Client: A methionine at the very start of the target's chain lies in this binding site. The target is a nucleotidyl transferase AbiEii/AbiGii toxin family protein from unclassified Betaproteobacteria, and the binder is a 64-residue minibinder.

Target: MFYLELFHALEREQVRYLIVGGVAVNLLGAERMTMDIDLMVSLDAGNLEKFLRVARDLQLKPAVLPVTLEQFCDAATVDAWVRDKHMLAFQLRGTAADAPSVDILVRPVVPFEEAYGRHKRILVGDVTVSVAAPQDIITLKSRTGRQIDQSDIRALHRLDELKSRKRDD

Starting binder: PPTFSFKSSSNPRSVARRILASFDFDDDDDDDDLDEFFDVLVFIVRIFFKENKNGDTFKIQILD

Modelled complex:
Amino acid sequence: MFYLELFHALEREQVRYLIVGGVAVNLLGAERMTMDIDLMVSLDAGNLEKFLRVARDLQLKPAVLPVTLEQFCDAATVDAWVRDKHMLAFQLRGTAADAPSVDILVRPVVPFEEAYGRHKRILVGDVTVSVAAPQDIITLKSRTGRQIDQSDIRALHRLDELKSRKRDD
Amino acid sequence: PPTFSFKSSSNPRSVARRILASFDFDDDDDDDDLDEFFDVLVFIVRIFFKENKNGDTFKIQILD
Repeated sequence: MFYLELFHALEREQVRYLIVGGVAVNLLGAERMTMDIDLMVSLDAGNLEKFLRVARDLQLKPAVLPVTLEQFCDAATVDAWVRDKHMLAFQLRGTAADAPSVDILVRPVVPFEEAYGRHKRILVGDVTVSVAAPQDIITLKSRTGRQIDQSDIRALHRLDELKSRKRDD
Repeated sequence: PPTFSFKSSSNPRSVARRILASFDFDDDDDDDDLDEFFDVLVFIVRIFFKENKNGDTFKIQILD
């Protein structure tokens, strides 16, 4: 289970991260949906080393740009990506054809340390996850134009409600 | 802190609403902020339910 392995590894390696959103994606026109998650990760050298160790262990690779994990460690390179390419997220994906993506927000408008000071911790099953506070999620959505809900989680909720006209009782 | 148990077949929105209700947010929190946080909770629940379809019971607990 990819997401359970991801969060278990992040917690085991003591990576400082925040869940800030995600996107549900229909795969191949079937009812099967993949979930692409949005994270903030502290980019200090120590935390970044821990994160990249997790990424390599899970065989996550840059998905959209022909870049390397080592380049993501170089602040000047990342700054250039933001300025020259208007990069909003560093996208990682596993090797499976239907693998979900893990999107790391690049230079988010909320500084990581401030958002991390407000985060919420939630135990789900046997895994604890760190989630950004409501104030920070809405700031990230409104300031970046970030489509935390751009595949439109509200539209997915509306589709789920329309499915209820299927007689389940 | 309270611990909730849900089957993985539960409706993710209903689960997320129970989780949201267990947070002690101040009156200063905007309703729009809580709506966005609710959507993230629904997404988290969907992730774990999708990856665990054996009808297993999930514990969910707010920490701190």

Consultant: Every structure and outcome here comes from computation, with no assay behind it. Each trial mutates the working design, the best binder so far.

Client: Trial 1 is R13S, K50Y and F58L. R13 has no steady contact, K50 hydrogen-bonds to target M33's backbone, and F58 grazes target V124 and G125. Weaker or stronger partner?

Consultant: Much weaker, the prediction says. No reliable complex emerges. Tyrosine may be unable to replace lysine's flexible reach.

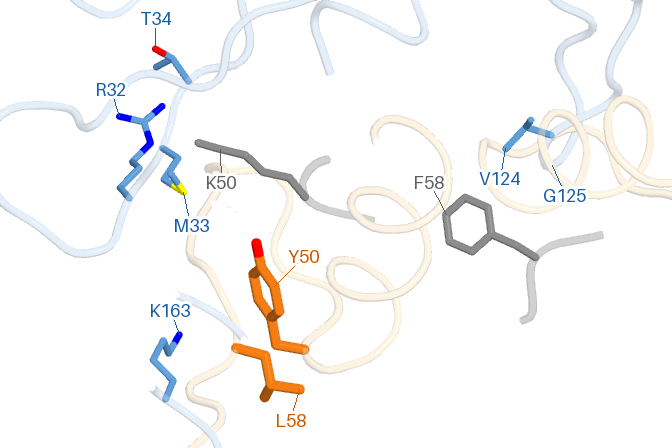
K50Y and F58L overlaid on the earlier pose near target M33, V124 and G125, with old side chains gray, new ones orange and target residues blue. Dashes in these pictures mark polar contacts in a single prediction; a bond that most other predictions lack is treated as absent in the text.

Client: Trial 2 is D33E and I44F, both in the second helix. D33 touches target P134 and I138; I44 touches target I19 and V131. True or false: these favor binding.

Consultant: False; predicted binding falls, and the pose is uncertain. Phenylalanine may crowd isoleucine's hydrophobic niche.

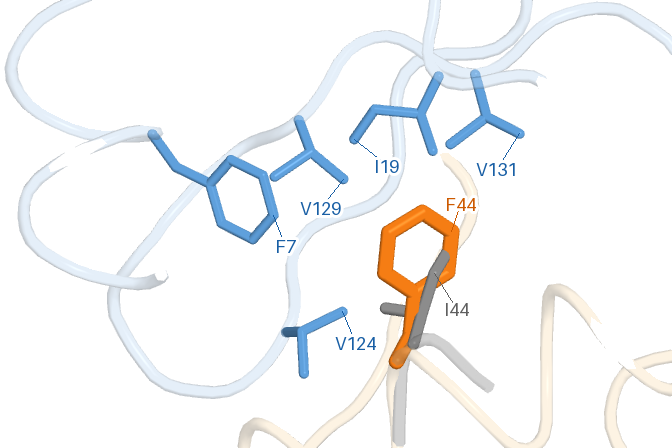
I44F beside target I19 and V131.

Client: Trial 3 is L41F, E51I and I62L. L41 grazes target I122, I62 packs against it, and E51 hydrogen-bonds to the backbone of target F2, Y3 and L4. What happens to the bound state?

Consultant: It is greatly destabilised in the model, with no dependable pose. Glutamate probably caps the target's first helix, which isoleucine cannot do.

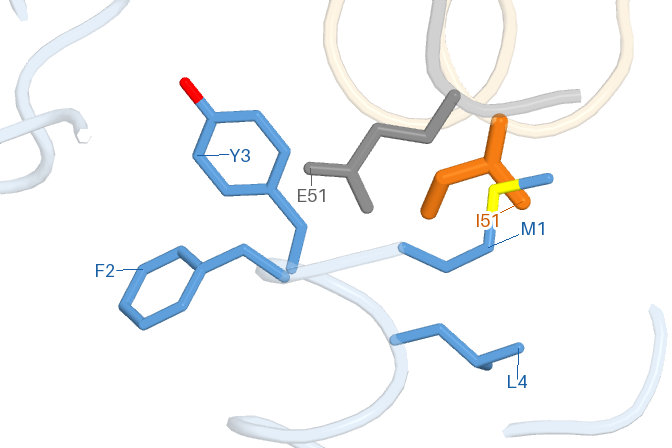
E51I beside target M1 through L4.

Client: Trial 4 is D32E, F37M and K50V. D32 brushes target I138, F37 rests on target K120 and P134, and K50 bonds to target M33. Stronger or weaker?

Consultant: Far weaker, as modelled, and the placement is unresolved. Losing both an aromatic ring and a hydrogen-bond donor may explain it.

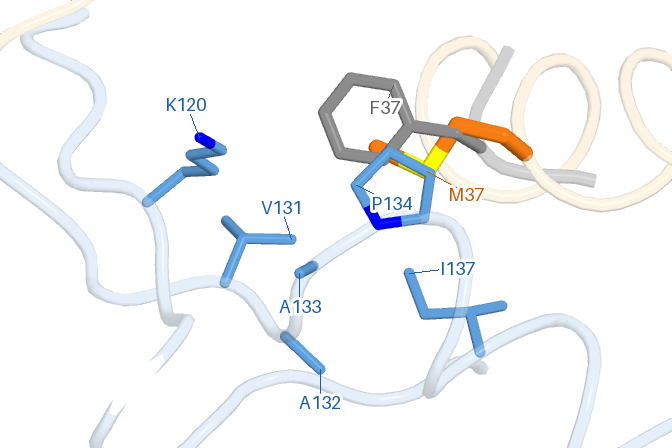
F37M near target K120 and P134.

Client: Trial 5 is F25W, F37Q and L41E. Both phenylalanines contact target K120 and P134, while L41 grazes target I122. Would binding benefit?

Consultant: No, it is predicted to suffer badly, leaving no credible pose. Two greasy side chains turn polar, which likely suits this hydrophobic surface poorly.

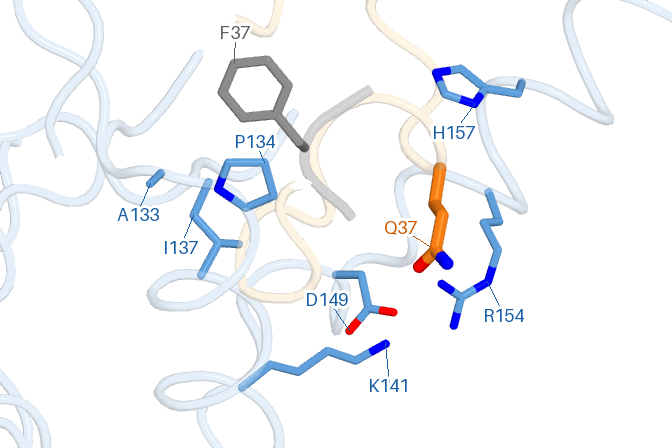
F37Q overlaid on the earlier pose near target P134 and I137.

Client: Trial 6 is R13F, E51R and K59E. R13 lacks steady contacts, E51 holds the target's N-terminus, and K59 pairs backbones with target G125. What is the impact on the complex?

Consultant: Severe predicted destabilisation, without a settled pose. Arginine's positive charge would be a poor match for a helix's exposed backbone NH groups.

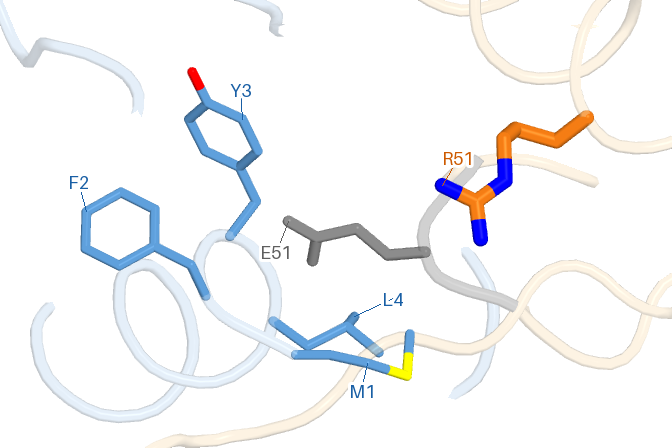
E51R overlaid on the earlier pose beside target M1 through L4.

Client: Trial 7 is K50R, Q61K and D64N. K50 bonds to target M33, Q61 pairs backbones with target L123, and D64 skims target R121. Weaker or stronger?

Consultant: Stronger, by prediction, and this becomes the working design. R50 keeps the M33 bond and packs on target M35, despite nearby positive target R32. K61 preserves the pairing. N64 hydrogen-bonds to the backbone of target H119 and R121 and touches target K120, though L63 loses target T128. Securing the strand's end may help, but no mutation is tested alone.

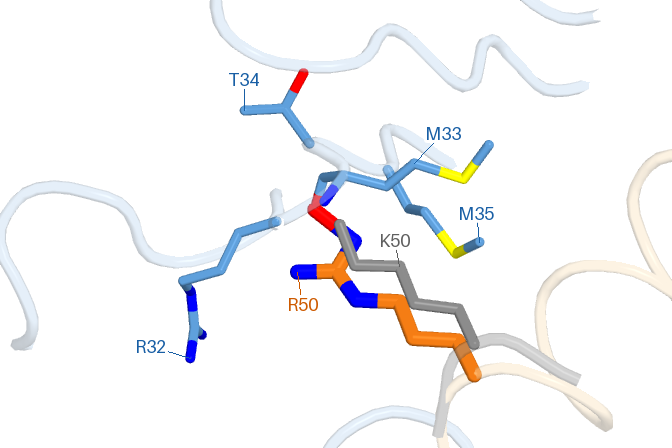
K50R beside target R32, M33 and M35.

Client: Trial 8 is F37L and D39Q. F37 contacts target K120, V131 and P134; D39 has no steady partner. True or false: binding is favored.

Consultant: False; the model disfavors it. L37 touches target P134 and I137 but misses K120 and V131, and Q39 finds nothing. I44 also loses target V131, while F58 gains target V124. Leucine probably covers this patch less fully than a ring.

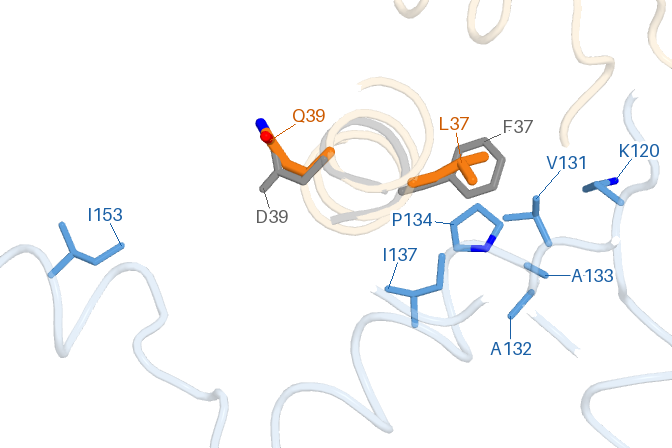
F37L and D39Q, with target K120, V131, P134 and I137.

Client: Trial 9 is E36L, K61I and N64D. E36 lies against target I138 and K141, K61 pairs with target L123, and N64 bonds to target H119 and R121. How does the bound state fare?

Consultant: It is heavily destabilised in the prediction, with no trustworthy pose. Leucine cannot complement target K141's charge, and aspartate lacks asparagine's donor group; either could matter.

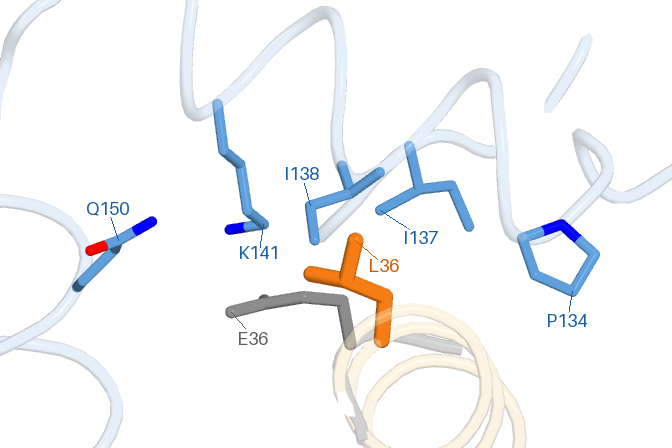
E36L overlaid on the earlier pose near target I138 and K141.

Client: Trial 10 is D33N, N52Q and L63Y. D33 touches target P134 and I138, N52 brushes target L4, and L63 lies on target R121 and L123. A stronger partner or a weaker one?

Consultant: Much weaker, the computation suggests, with no clear docking. Tyrosine may be too bulky there, though the contacts cannot settle it.

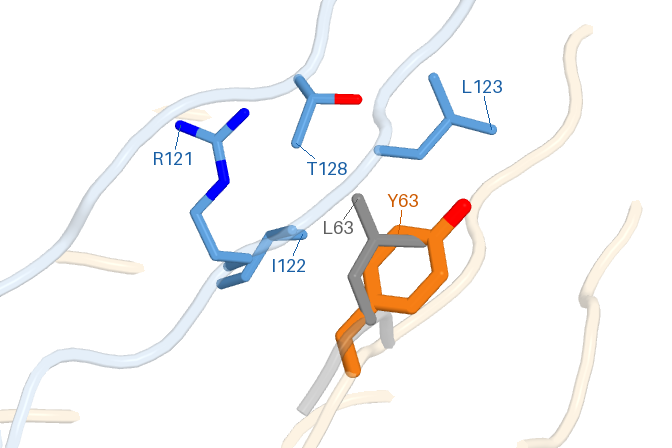
L63Y beside target R121 and L123.

Client: Trial 11 is E51W and L63M. E51 bonds to the target's N-terminal backbone, and L63 pairs with target R121. True or false: these help binding.

Consultant: False; predicted binding drops steeply and no firm pose remains. Tryptophan, too, lacks the carboxylate that seems to cap the helix.

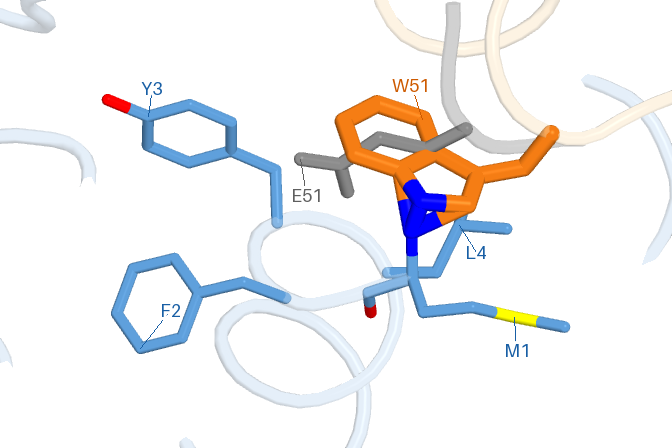
E51W beside target M1 through L4.

Client: Trial 12 is A21L, D33A and D35L. Only D33 has steady contacts, with target P134 and I138. What is the effect on the bound state?

Consultant: It is stabilised in the model, so all three carry forward. A33 keeps both contacts, while neither leucine gains a steady one. F25 picks up target K120, and F37 target I137. Removing charge beside a hydrophobic patch may help, as may better helix formation.

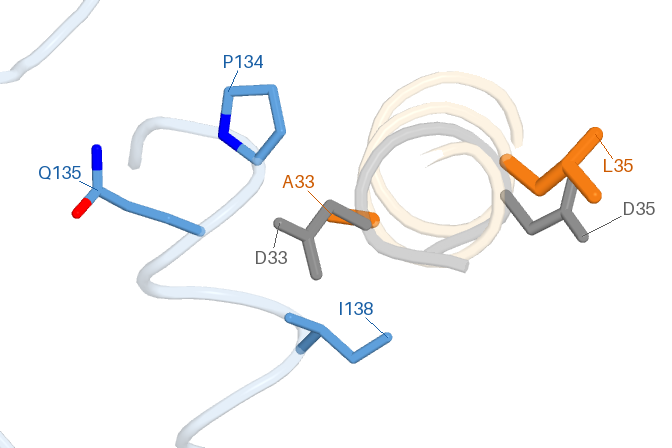
D33A and D35L, with target P134, Q135 and I138.

Client: Trial 13 is K53D and K61E. K53, in a loop, has no steady contact; K61 pairs with target L123. Stronger or weaker?

Consultant: Far weaker, in prediction, with no convincing pose. Glutamate could keep the backbone bond, so the contacts don't explain this; the double charge reversal might.

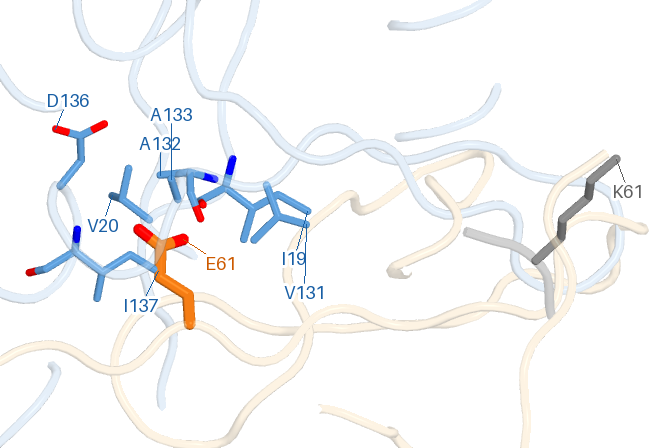
K61E overlaid on the earlier pose, with target I19, V131 and D136.

Client: Trial 14 is E36A, E51A and N52E. E36 forms a salt bridge with target K141, E51 bonds to target F2 through L4, and N52 grazes target M1 and L4. Would these favor binding?

Consultant: No, the expected loss is large, and the pose is unreliable. Two polar anchors go, and a glutamate one position along apparently cannot compensate.

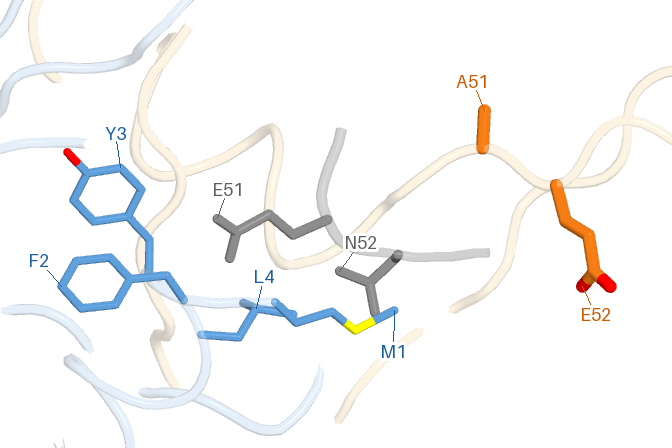
E51A and N52E beside target M1 through L4.

Client: Trial 15 is I19V, F43W and K53L. I19 skims target I122, K53 has no steady partner, and F43 nestles among target G22, V23, M35, D36 and I37. How does the complex respond?

Consultant: The model strongly destabilises it and gives no secure placement. Tryptophan may overfill the pocket.

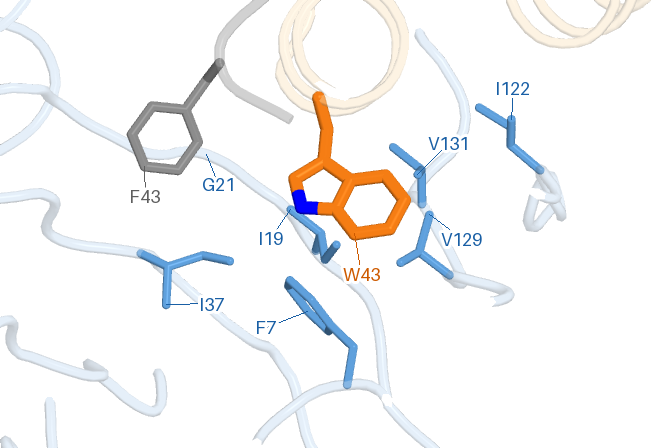
F43W near target I19, G21 and I37.

Client: Trial 16 is F37H, F43V and R46M. F37 covers target K120, V131, P134 and I137, F43 occupies its pocket, and R46 brushes target M35. Weaker or stronger?

Consultant: Much weaker, as computed. H37 retains only target P134, and V43 loses target M35 and D36. F23 and F25 also shed contacts. M46 reaches target A24 and M33, and I47 gains target I37, but that seemingly cannot replace the two phenyl rings.

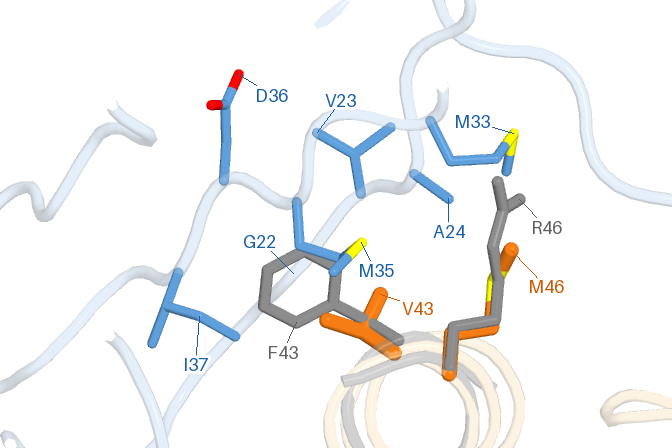
F43V and R46M near target G22, V23, M33 and I37, with the old binder overlaid on the new pose.

Client: Trial 17 is F23I and F58I. F23 packs against target K120 and I122, and F58 against target G125. True or false: binding is favored.

Consultant: True, in the prediction, and both are kept. I23 only brushes target K120, while I58 settles on target V124. R46 gains target M35 and F48 gains target F7, though F25 loses target K120 and F37 loses target V131. Isoleucine's strand preference may help at 58, but these mixed shifts give no clear explanation.

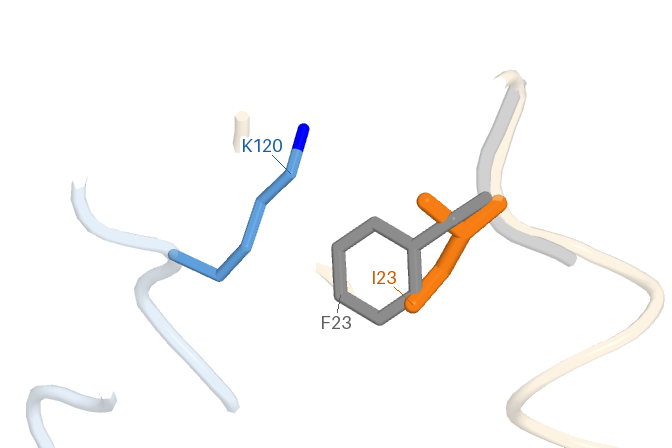
F23I near target K120, with the old binder overlaid on the new pose.

Client: Which design is best overall?

Consultant: That one, with far better predicted binding than the start and a confidently modelled interface. It carries A21L, F23I, D33A, D35L, K50R, F58I, Q61K and D64N.

Final binder: PPTFSFKSSSNPRSVARRILLSIDFDDDDDDDALLEFFDVLVFIVRIFFRENKNGDTIKIKILN

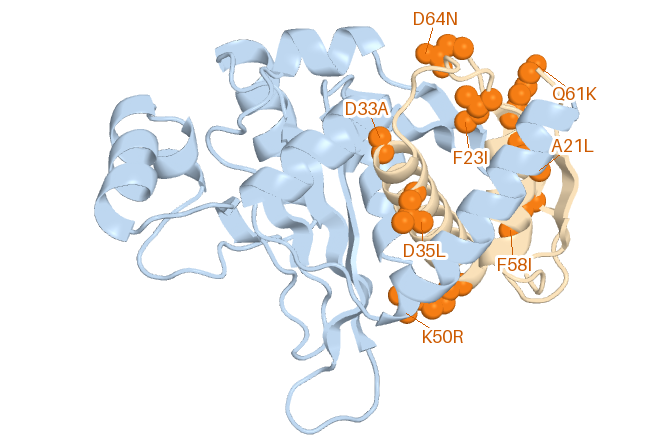
The whole final complex, with the target pale blue, the binder pale orange and mutated side chains as orange spheres.

Client: What does this target want from a binder?

Consultant: Mutations always come in groups, so single positions are inferences. The predictions favor a helix with a hydrophobic face: F37 on target P134 and I137, F43 by target G22 and V23, I44 on target I19 and V131, and F48 among target L4, F7 and V124. Glutamates flank it, E36 meeting target K141 and E51 capping the target's first helix. Position 50 seems to suit a long, positive side chain, and 33 a small, uncharged one.

They also favor a strand pairing with target R121 through G125, carrying I58, K61 and a terminal N64. In the final model, L21 touches target L162 and L35 touches target A155 and L156, though neither contact is steady when those leucines first appear.

The predictions argue against replacing E36, F37 or E51, resizing F43, enlarging I44, or making 53 and 61 acidic together.